The target is a C-methyltransferase domain-containing protein from the Terrabacteria group, possibly one domain of a longer chain: MDKKTLRDNEDFINYLERINFQKHLNKLAKKLKDKTIIIYGAGAFFNALNEKYDLSVLNIIAIADRKFINHEQGLEFAGYKACAPDEITSLKPDYVLVSMLYFVSVIEDLEETCLRSSKIKIKPLINKPFVEVWKEIWS
The binder is a 76-residue, three-helix minibinder, and its starting sequence is: NPSPEETVDRLYPLYMPENIEVRGIKDPNSRESQIQGYKSLIKFLKFQLEDADDPGDIKLIKELIEVAKERLSKLQ

In silico complex, binder last:
């Protein structure tokens, strides 16, 4: 799928339904049962995802984003604790899940900066099934 | 029947534009850009492998990873 087309022309909700995000969320909830999670990314895509899907199946302890740098103590976002990227390690989550559609470079940046040398596992929150990847590159 | 090499060729551009914008790489055909592009593709495929259930997909994703690694090793 063309990244430009997704950003300009496709509703985030329609994309999530097309890739069956609910099935992926169910698998994550099973795999990450009893694990603490920080969601990285507090933009429009997270807001759409949080509006349509029940994220309470995940043990989310905070939402992290660069826009929370220098935030006042106790700031909340969407009902969760807000935190800056450099605060993530002090919260000691088991996982960071990246809520961005084009997550690879974000994960690489986190691994090179605030999560360098940490034991915290980083995964995409949104990952389309391989069959959808295959359809996009050959259809 | 596309080969693993042809499949990698189709996948590679999907991750290169993101790297240019985020990392400030000016020349997409440079050795540095290609190294980063294949590193990013390998990371994507490893996440695809983690989530794959179908044995055929698992086998194919592993082949794609090996093609990308071979290409990366020749650039480094």
């Amino acid at each position: 799928m063309d990244k430009k087309t997704l950003r300009d022309n496709e509703d985030f909700i329609n994309y999530l339904e097309r890739i069956n995000f609910q099935k992926h969320l169910n698998k994550l909830a099973k795999k990450l049962k009893d694990k603490t999670i920080i969601i990285y990314g507090a933009g429009a895509f997270f807001n759409a995802l949080n509006e349509k899907y029940d994220l309470s199946v995940l043990n989310i302890i905070a939402i992290a984003d660069r826009k929370f740098i220098n935030h006042e103590q106790g700031l909340e976002f969407a009902g969760y604790k807000a935190c800056a990227p450099d605060e993530i390690t002090s919260l000691k989550p088991d996982y960071v899940l990246v809520s961005m559609l084009y997550f690879v470079s974000v994960i690489e940046d986190l691994e090179e900066t605030c999560l360098r040398s940490s034991k915290i596992k980083i995964k995409p929150l949104i990952n389309k099934p391989f069959v959808e990847v295959w359809k996009e590159i050959w259809s | 029947n596309p080969s693993p090499e042809e499949t990698v060729d189709r996948l590679y551009p999907l991750y290169m534009p993101e790297n240019i914008e985020v990392r400030g790489i000016k020349d997409p055909n440079s050795r540095e850009s290609q190294i980063q592009g294949y590193k990013s593709l390998i990371k994507f495929l490893k996440f695809q492998l983690e989530d794959a259930d179908d044995p055929g997909d698992i086998k194919l994703i592993k082949e794609l990873i090996e093609v990308a690694k071979e290409r990366l090793s020749k650039l480094q």

Everything said here about structure or binding is a computational inference; nothing has been observed at the bench.

The site on the target is a greasy surface ringed by charge. Phe103, Val104, Ile107, Pro124, Phe130, Val133, Trp134, Ile137 and Trp138 supply the hydrophobic part. Glu108, Glu111, Glu112 and Glu136 make one side acidic, while Lys27 and Lys123 lie on the other. The binder's helix 1 runs along the target's C-terminal end and the Tyr102–Ser105 stretch. Helix 2 crosses the middle, with Phe44 and Phe47 on the hydrophobic surface and Gln48 hydrogen bonding around Asn127. Helix 3 leans on Phe130 and Trp134. Each variant below is compared with the parent, the best design at that point.

The first variant changes arginine 10 to lysine, in helix 1. For this binder, the mutation is predicted to be binding-neutral, so the parent stays. In the parent, the Arg10 side chain hydrogen bonds to the backbone of target Ile137 and lies against Ile137 and Trp138. Lys10 loses the hydrogen bond but keeps both neighbors. Its long aliphatic chain probably preserves most of what matters here.

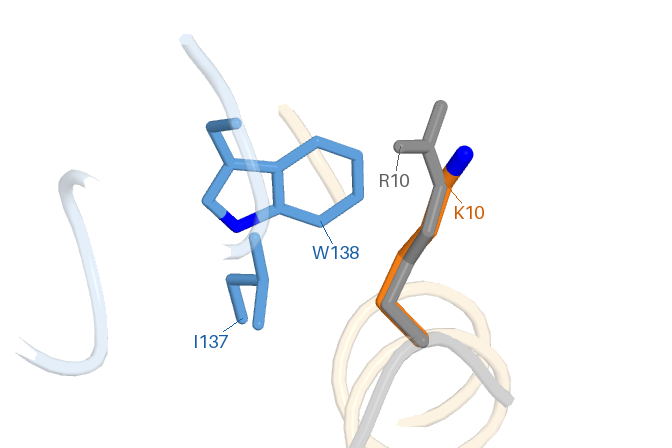
Arginine 10 to lysine near target Ile137 and Trp138, with the old side chain gray, the new one orange and the target's residues blue. These views use one predicted model apiece and draw its polar contacts as dashes; only those that persist from model to model count as bonds in the text.

The next variant takes arginine 10 to histidine. Binding of this binder to the target, given this mutation, is predicted to stay level, and the parent is kept. His10 gives up the hydrogen bond and the contact with Ile137, holding on only to Trp138. The binder's Thr7 now touches Trp138 too, which may offset part of the loss.

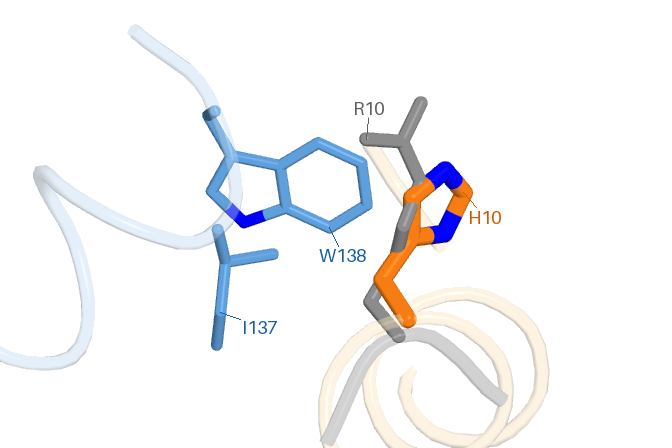
Arginine 10 to histidine, shown with target Ile137 and Trp138.

One turn earlier in helix 1, a variant changes threonine 7 to valine. Under this mutation, the interface is expected to become neither stronger nor weaker; the parent carries on. Thr7 only grazes Trp134, Ile137 and Trp138, whereas Val7 settles against Trp134. That suits a nonpolar side chain, but Phe47's backbone hydrogen bond to Asn127 disappears in the same model, so the gain may be cancelled.

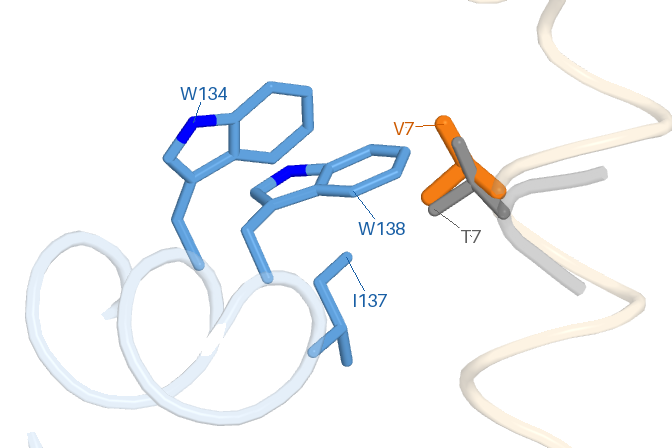
Threonine 7 to valine beside target Trp134, Ile137 and Trp138.

Position 10 comes up again, this time as arginine 10 to serine. Given this mutation, the model expects unaltered binding, and the parent remains. Ser10 is small and uncharged and loses the hydrogen bond to the Ile137 backbone, yet it still touches Ile137 and Trp138. It seems that neither the length nor the charge of arginine is essential here.

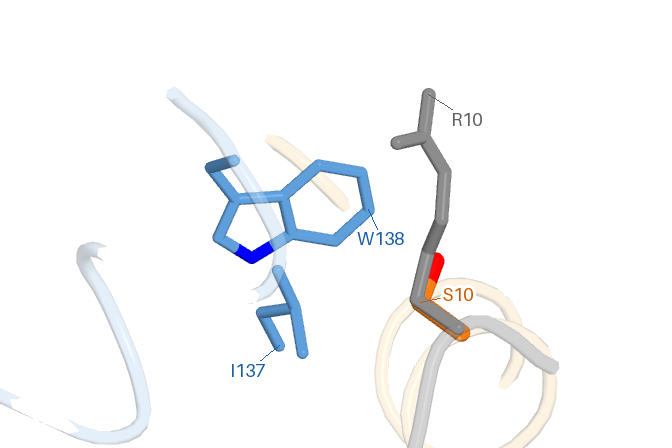
Arginine 10 to serine, with target Ile137 and Trp138 drawn.

Further along helix 1, a variant changes glutamate 18 to glutamine. For this binder, the mutation is predicted to be binding-neutral, leaving the parent in place. Glu18 touches target Tyr102 and Ser105, and its side chain hydrogen bonds to the Ser105 backbone. Gln18 keeps only the Tyr102 contact. Glutamine is nearly the same size but uncharged, so the negative charge is probably not critical at this spot.

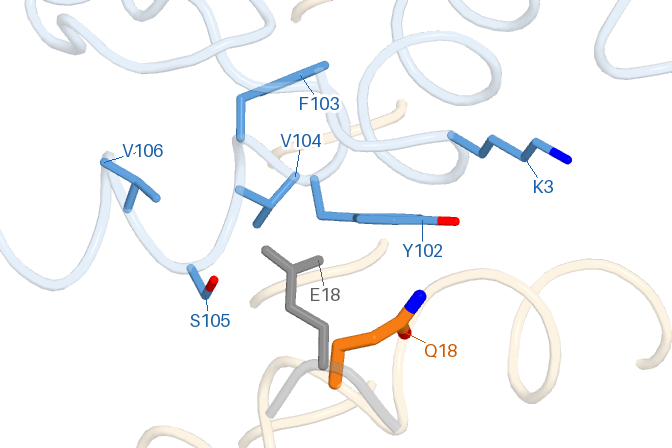
Glutamate 18 to glutamine, with target Lys3, Tyr102, Phe103, Val104, Ser105 and Val106.

In helix 2, a variant changes lysine 43 to methionine. Binding of this binder to the target, given this mutation, is predicted to hold level, so the parent is retained. Lys43 lies over Val104 and Glu108 and forms a salt bridge with Glu111. Met43 cannot make that salt bridge but adds contact with Ile107, while Phe44 nearby loses its contact with Phe103. A likely reading is that greasy contact gained roughly balances charge pairing lost.

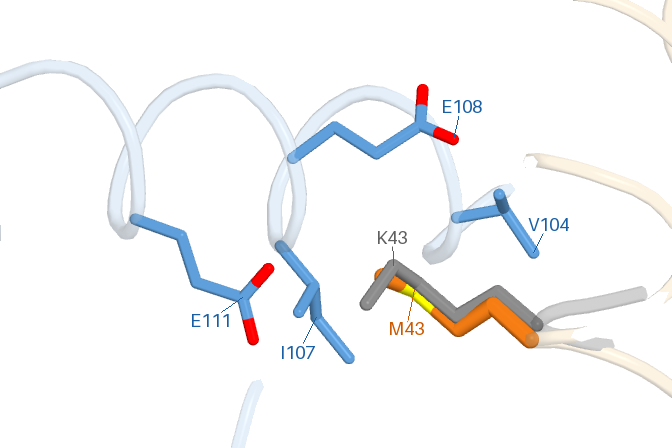
Lysine 43 to methionine among target Val104, Ile107, Glu108 and Glu111.

At the other end of helix 2, glutamate 50 becomes aspartate. Under this mutation, the interface is expected to be neither stronger nor weaker, and the parent stands. Glu50 pairs with target Lys123. Asp50, one carbon shorter with the same charge, pairs with both Lys31 and Lys123, although Phe47 loses its contact with Lys123. Keeping the negative charge beside these lysines is probably why little changes.

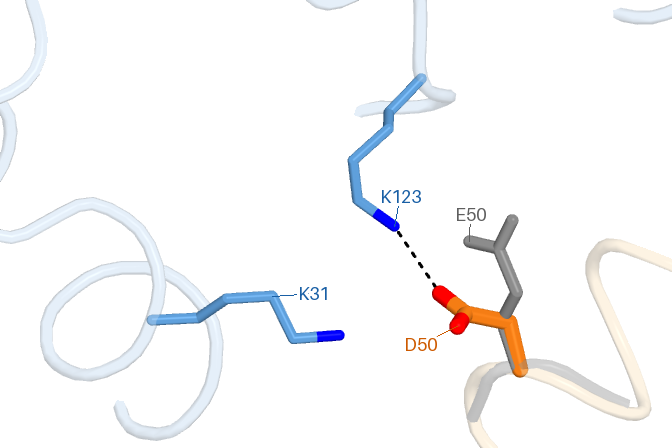
Glutamate 50 to aspartate, facing target Lys31 and Lys123.

Two residues back, a variant takes glutamine 48 to tyrosine. Given this mutation, the model expects greatly diminished binding, and the parent is kept. Gln48's side chain hydrogen bonds to Asn127 and to the backbones of Lys128 and Phe130, while also resting on Phe130. Tyr48 touches more of the surface, from Asn127 through Phe130 to Val133, but keeps only the hydrogen bond to the Lys128 backbone. Around it, Val22 loses Ser105, Phe44 loses Val133 and Phe47 loses Lys123, though Asp51 gains a salt bridge with Lys123. The larger ring probably displaces its neighbors without replacing glutamine's polar contacts.

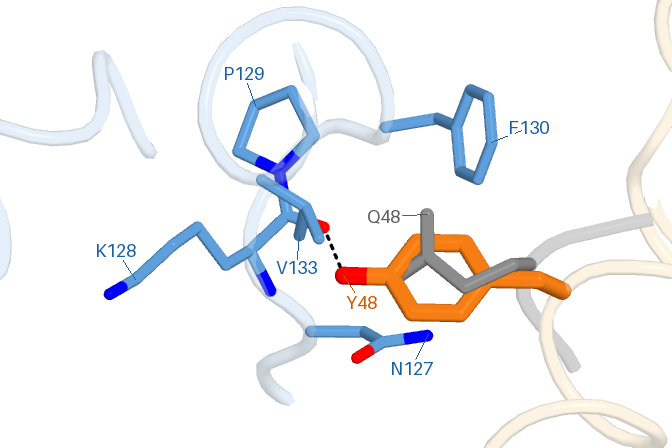
Glutamine 48 to tyrosine, with target Asn127, Lys128, Pro129, Phe130 and Val133.

At the start of helix 3, glycine 56 becomes serine. For this binder, the mutation is predicted to be binding-neutral, and the parent goes forward unchanged. Neither residue has a lasting contact with the target, so a small polar side chain here has little to affect.

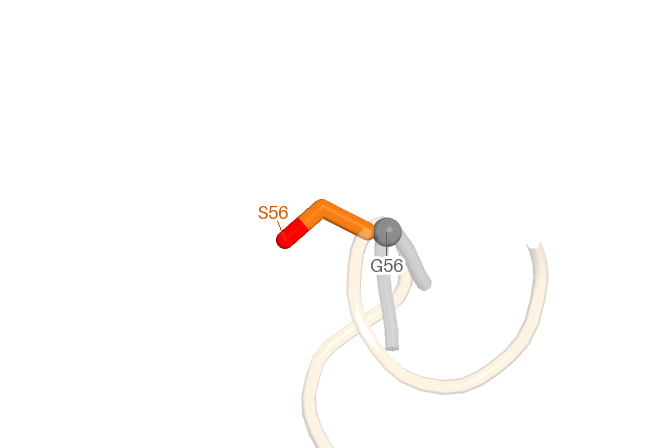
Glycine 56 to serine, with no target residue close enough to be drawn.

Back in helix 2, a variant changes glutamine 36 to asparagine. Binding of this binder to the target, given this mutation, is predicted to stay level, and the parent holds. Gln36 hydrogen bonds to target Glu108; the shorter Asn36 does not reach it and has no steady contact. Ser40 still hydrogen bonds to the same glutamate, which may be why the loss costs so little.

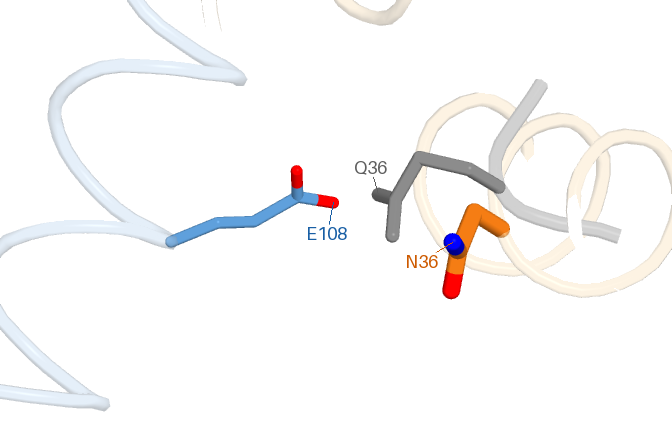
Glutamine 36 to asparagine near target Glu108.

In helix 3, leucine 60 becomes glutamine. Under this mutation, the interface is expected to become neither stronger nor weaker, so the parent stays. Both side chains touch Phe130 and Trp134. They are similar in size, and the polar end of glutamine is apparently tolerated against these aromatic rings.

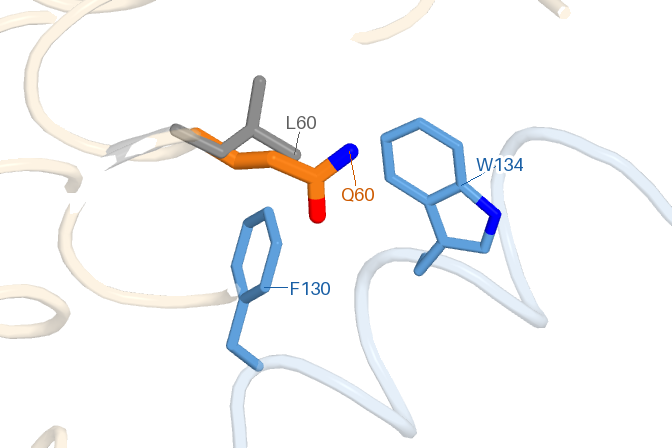
Leucine 60 to glutamine against target Phe130 and Trp134.

Helix 1 is next, where leucine 14 becomes lysine. Given this mutation, the model expects improved binding, and this variant becomes the new parent. Leu14 makes only marginal contact with Met1 and Ile137. Lys14 lies against both Glu136 and Ile137. A positive side chain next to an acidic residue is a sensible match, and lysine's aliphatic portion can still sit beside the isoleucine.

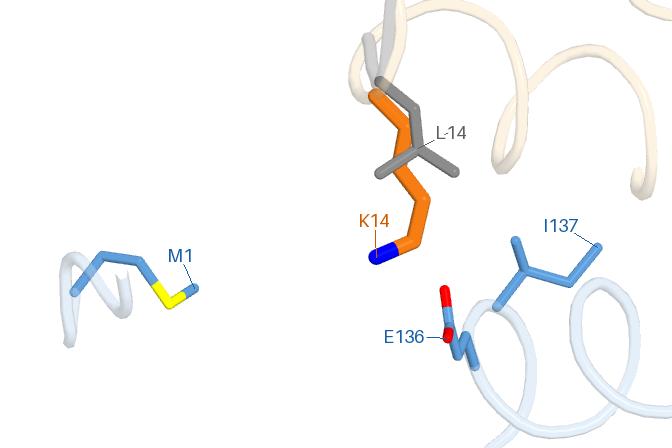
Leucine 14 to lysine, with target Met1, Glu136 and Ile137.

On this new parent, arginine 10 to lysine is tried again. For this binder, the mutation is still predicted to be binding-neutral, and the Lys14 parent continues. The contacts change as they did before: the hydrogen bond to the Ile137 backbone goes, while Ile137 and Trp138 remain in touch. Having Lys14 nearby does not appear to make position 10 more demanding.

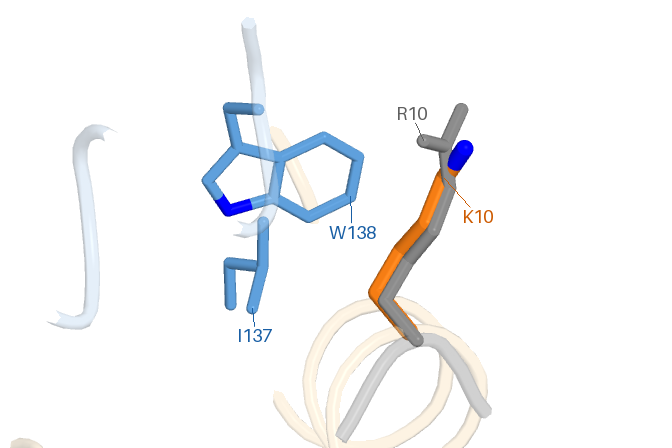
Arginine 10 to lysine on the Lys14 parent, with target Ile137 and Trp138.

Still in helix 1, a variant changes proline 17 to glutamate. Binding of this binder to the target, given this mutation, is predicted to rise, and the variant, carrying both Lys14 and Glu17, becomes the parent. Neither Pro17 nor Glu17 has a steady contact with the target, so any benefit must be indirect. Tyr15 and Glu18 now touch Val104 and Glu21 touches Tyr102, though Lys14 no longer lies against Glu136. Proline fits poorly inside a helix, so replacing it may let helix 1 settle better, but the contacts alone cannot prove that.

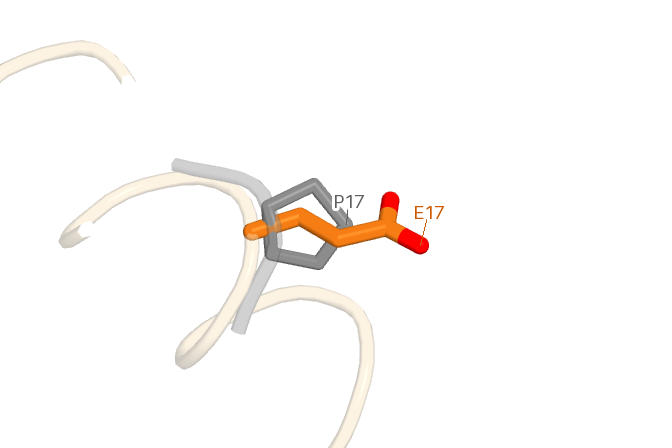
Proline 17 to glutamate, with no target residue close enough to be drawn.

A variant of this parent changes glutamate 21 to valine. Under this mutation, the interface is expected to be neither stronger nor weaker, and the parent is unchanged. Both residues touch target Tyr102. The aromatic ring probably accepts either side chain, and the charge seems to add little.

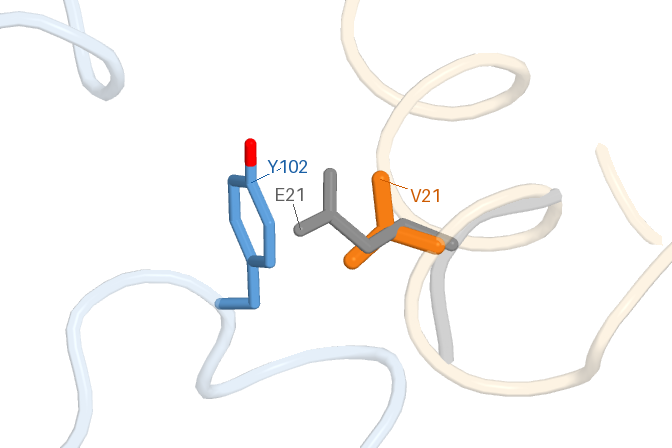
Glutamate 21 to valine beside target Tyr102.

Arginine 10 to lysine is now tested on the parent with Lys14 and Glu17. Given this mutation, the model expects unaltered binding, and the parent is kept. Once more the hydrogen bond to the Ile137 backbone is lost and the contacts with Ile137 and Trp138 survive, in line with a position that tolerates exchange.

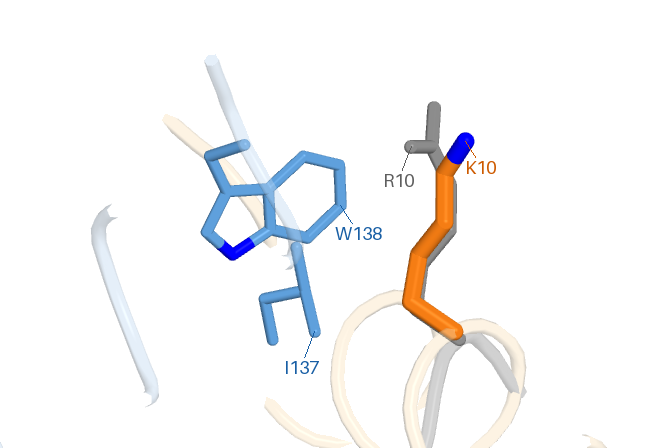
Arginine 10 to lysine on the parent with Lys14 and Glu17, with target Ile137 and Trp138.

Tyrosine 15, also in helix 1, becomes methionine. For this binder, the mutation is predicted to be binding-neutral, so the parent remains. Tyr15 touches Val104, while Met15 has no steady contact. Lys14 also loses a salt bridge with Glu136, and Lys43 loses Ile107. These losses would suggest a penalty, and the contacts do not explain why none is predicted.

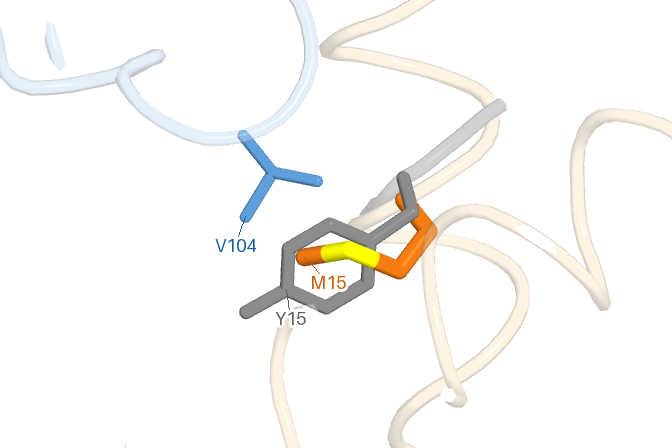
Tyrosine 15 to methionine near target Val104.

Next, leucine 11 becomes isoleucine. Binding of this binder to the target, given this mutation, is predicted to drop, and the parent stays. Both residues touch Ile137, so the direct contact looks much the same. The losses are elsewhere: Glu6 leaves Trp138, Glu18 leaves Val104 and Glu21 leaves Tyr102. Isoleucine is as greasy as leucine but branches differently, which may shift helix 1 slightly.

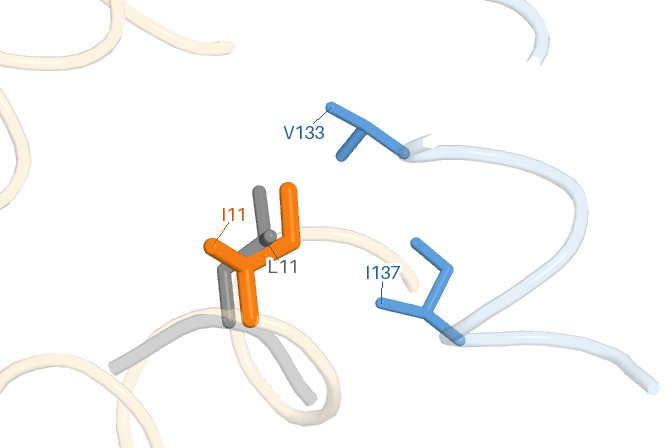
Leucine 11 to isoleucine, with target Val133 and Ile137.

In helix 2, phenylalanine 47 becomes alanine. Under this mutation, the interface is expected to become weaker, and the parent is retained. Phe47 covers Phe103, Ile107 and Pro124, and its backbone hydrogen bonds to Asn127. Ala47 keeps that hydrogen bond and touches Phe103 and Pro124, but loses Ile107. Glu6, Tyr15 and Glu18 lose contacts as well, while Glu50 and Asp51 gain polar ones with Lys31 and Lys123. The simplest inference is that the small methyl group leaves too much of the hydrophobic surface uncovered.

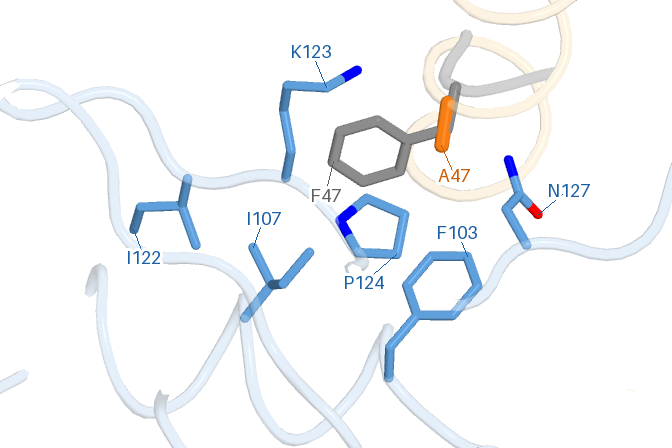
Phenylalanine 47 to alanine, with target Phe103, Ile107, Ile122, Lys123, Pro124 and Asn127.

The best design overall is therefore the parent carrying leucine 14 to lysine and proline 17 to glutamate, predicted to bind better than the starting sequence: NPSPEETVDRLYPKYMEENIEVRGIKDPNSRESQIQGYKSLIKFLKFQLEDADDPGDIKLIKELIEVAKERLSKLQ

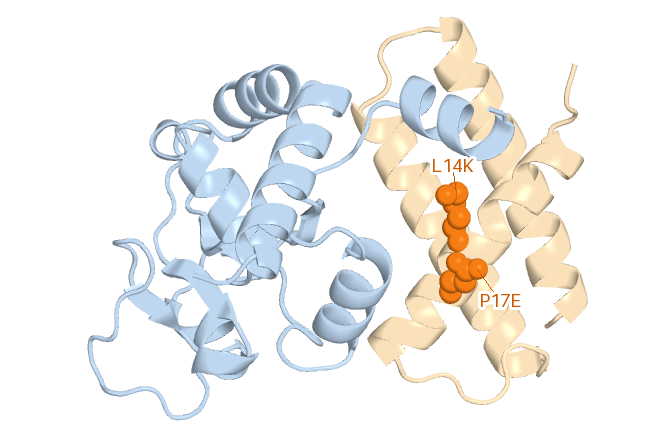
The whole final complex, with the target pale blue, the binder pale orange and the side chains that differ from the start as orange spheres.

Taken together, the predictions favor a binder that covers the target's hydrophobic surface and places suitable charges at its edges. At position 47, they favor a large aromatic side chain over Phe103, Ile107 and Pro124; trimming it to alanine is best avoided. At 48, they favor glutamine, which is polar and compact enough to hydrogen bond around Asn127, Lys128 and Phe130, and they warn strongly against tyrosine. Leucine suits position 11 beside Ile137, where even isoleucine is predicted to cost binding. Lysine suits position 14, near Glu136 and Ile137. Glutamate is favored over proline at 17, probably through its effect on the helix, since it does not touch the target.

Other positions look more forgiving. Position 10 accepts arginine, lysine, histidine or serine, so its hydrogen bond to Ile137 seems dispensable. The single replacements tried at 7, 15, 18, 21, 36, 43, 56 and 60 also leave predicted binding level, as does aspartate at 50, which keeps the negative charge facing Lys123. Arg23, paired with Glu108 and Glu112, and Phe44, set among Phe103, Val104 and Val133, look well matched to the site but were never varied, so their importance remains an inference. The broader lesson is that losing one contact at the rim often costs little in these predictions, whereas disturbing the center of helix 2 or the fit of helix 1 can cost much more.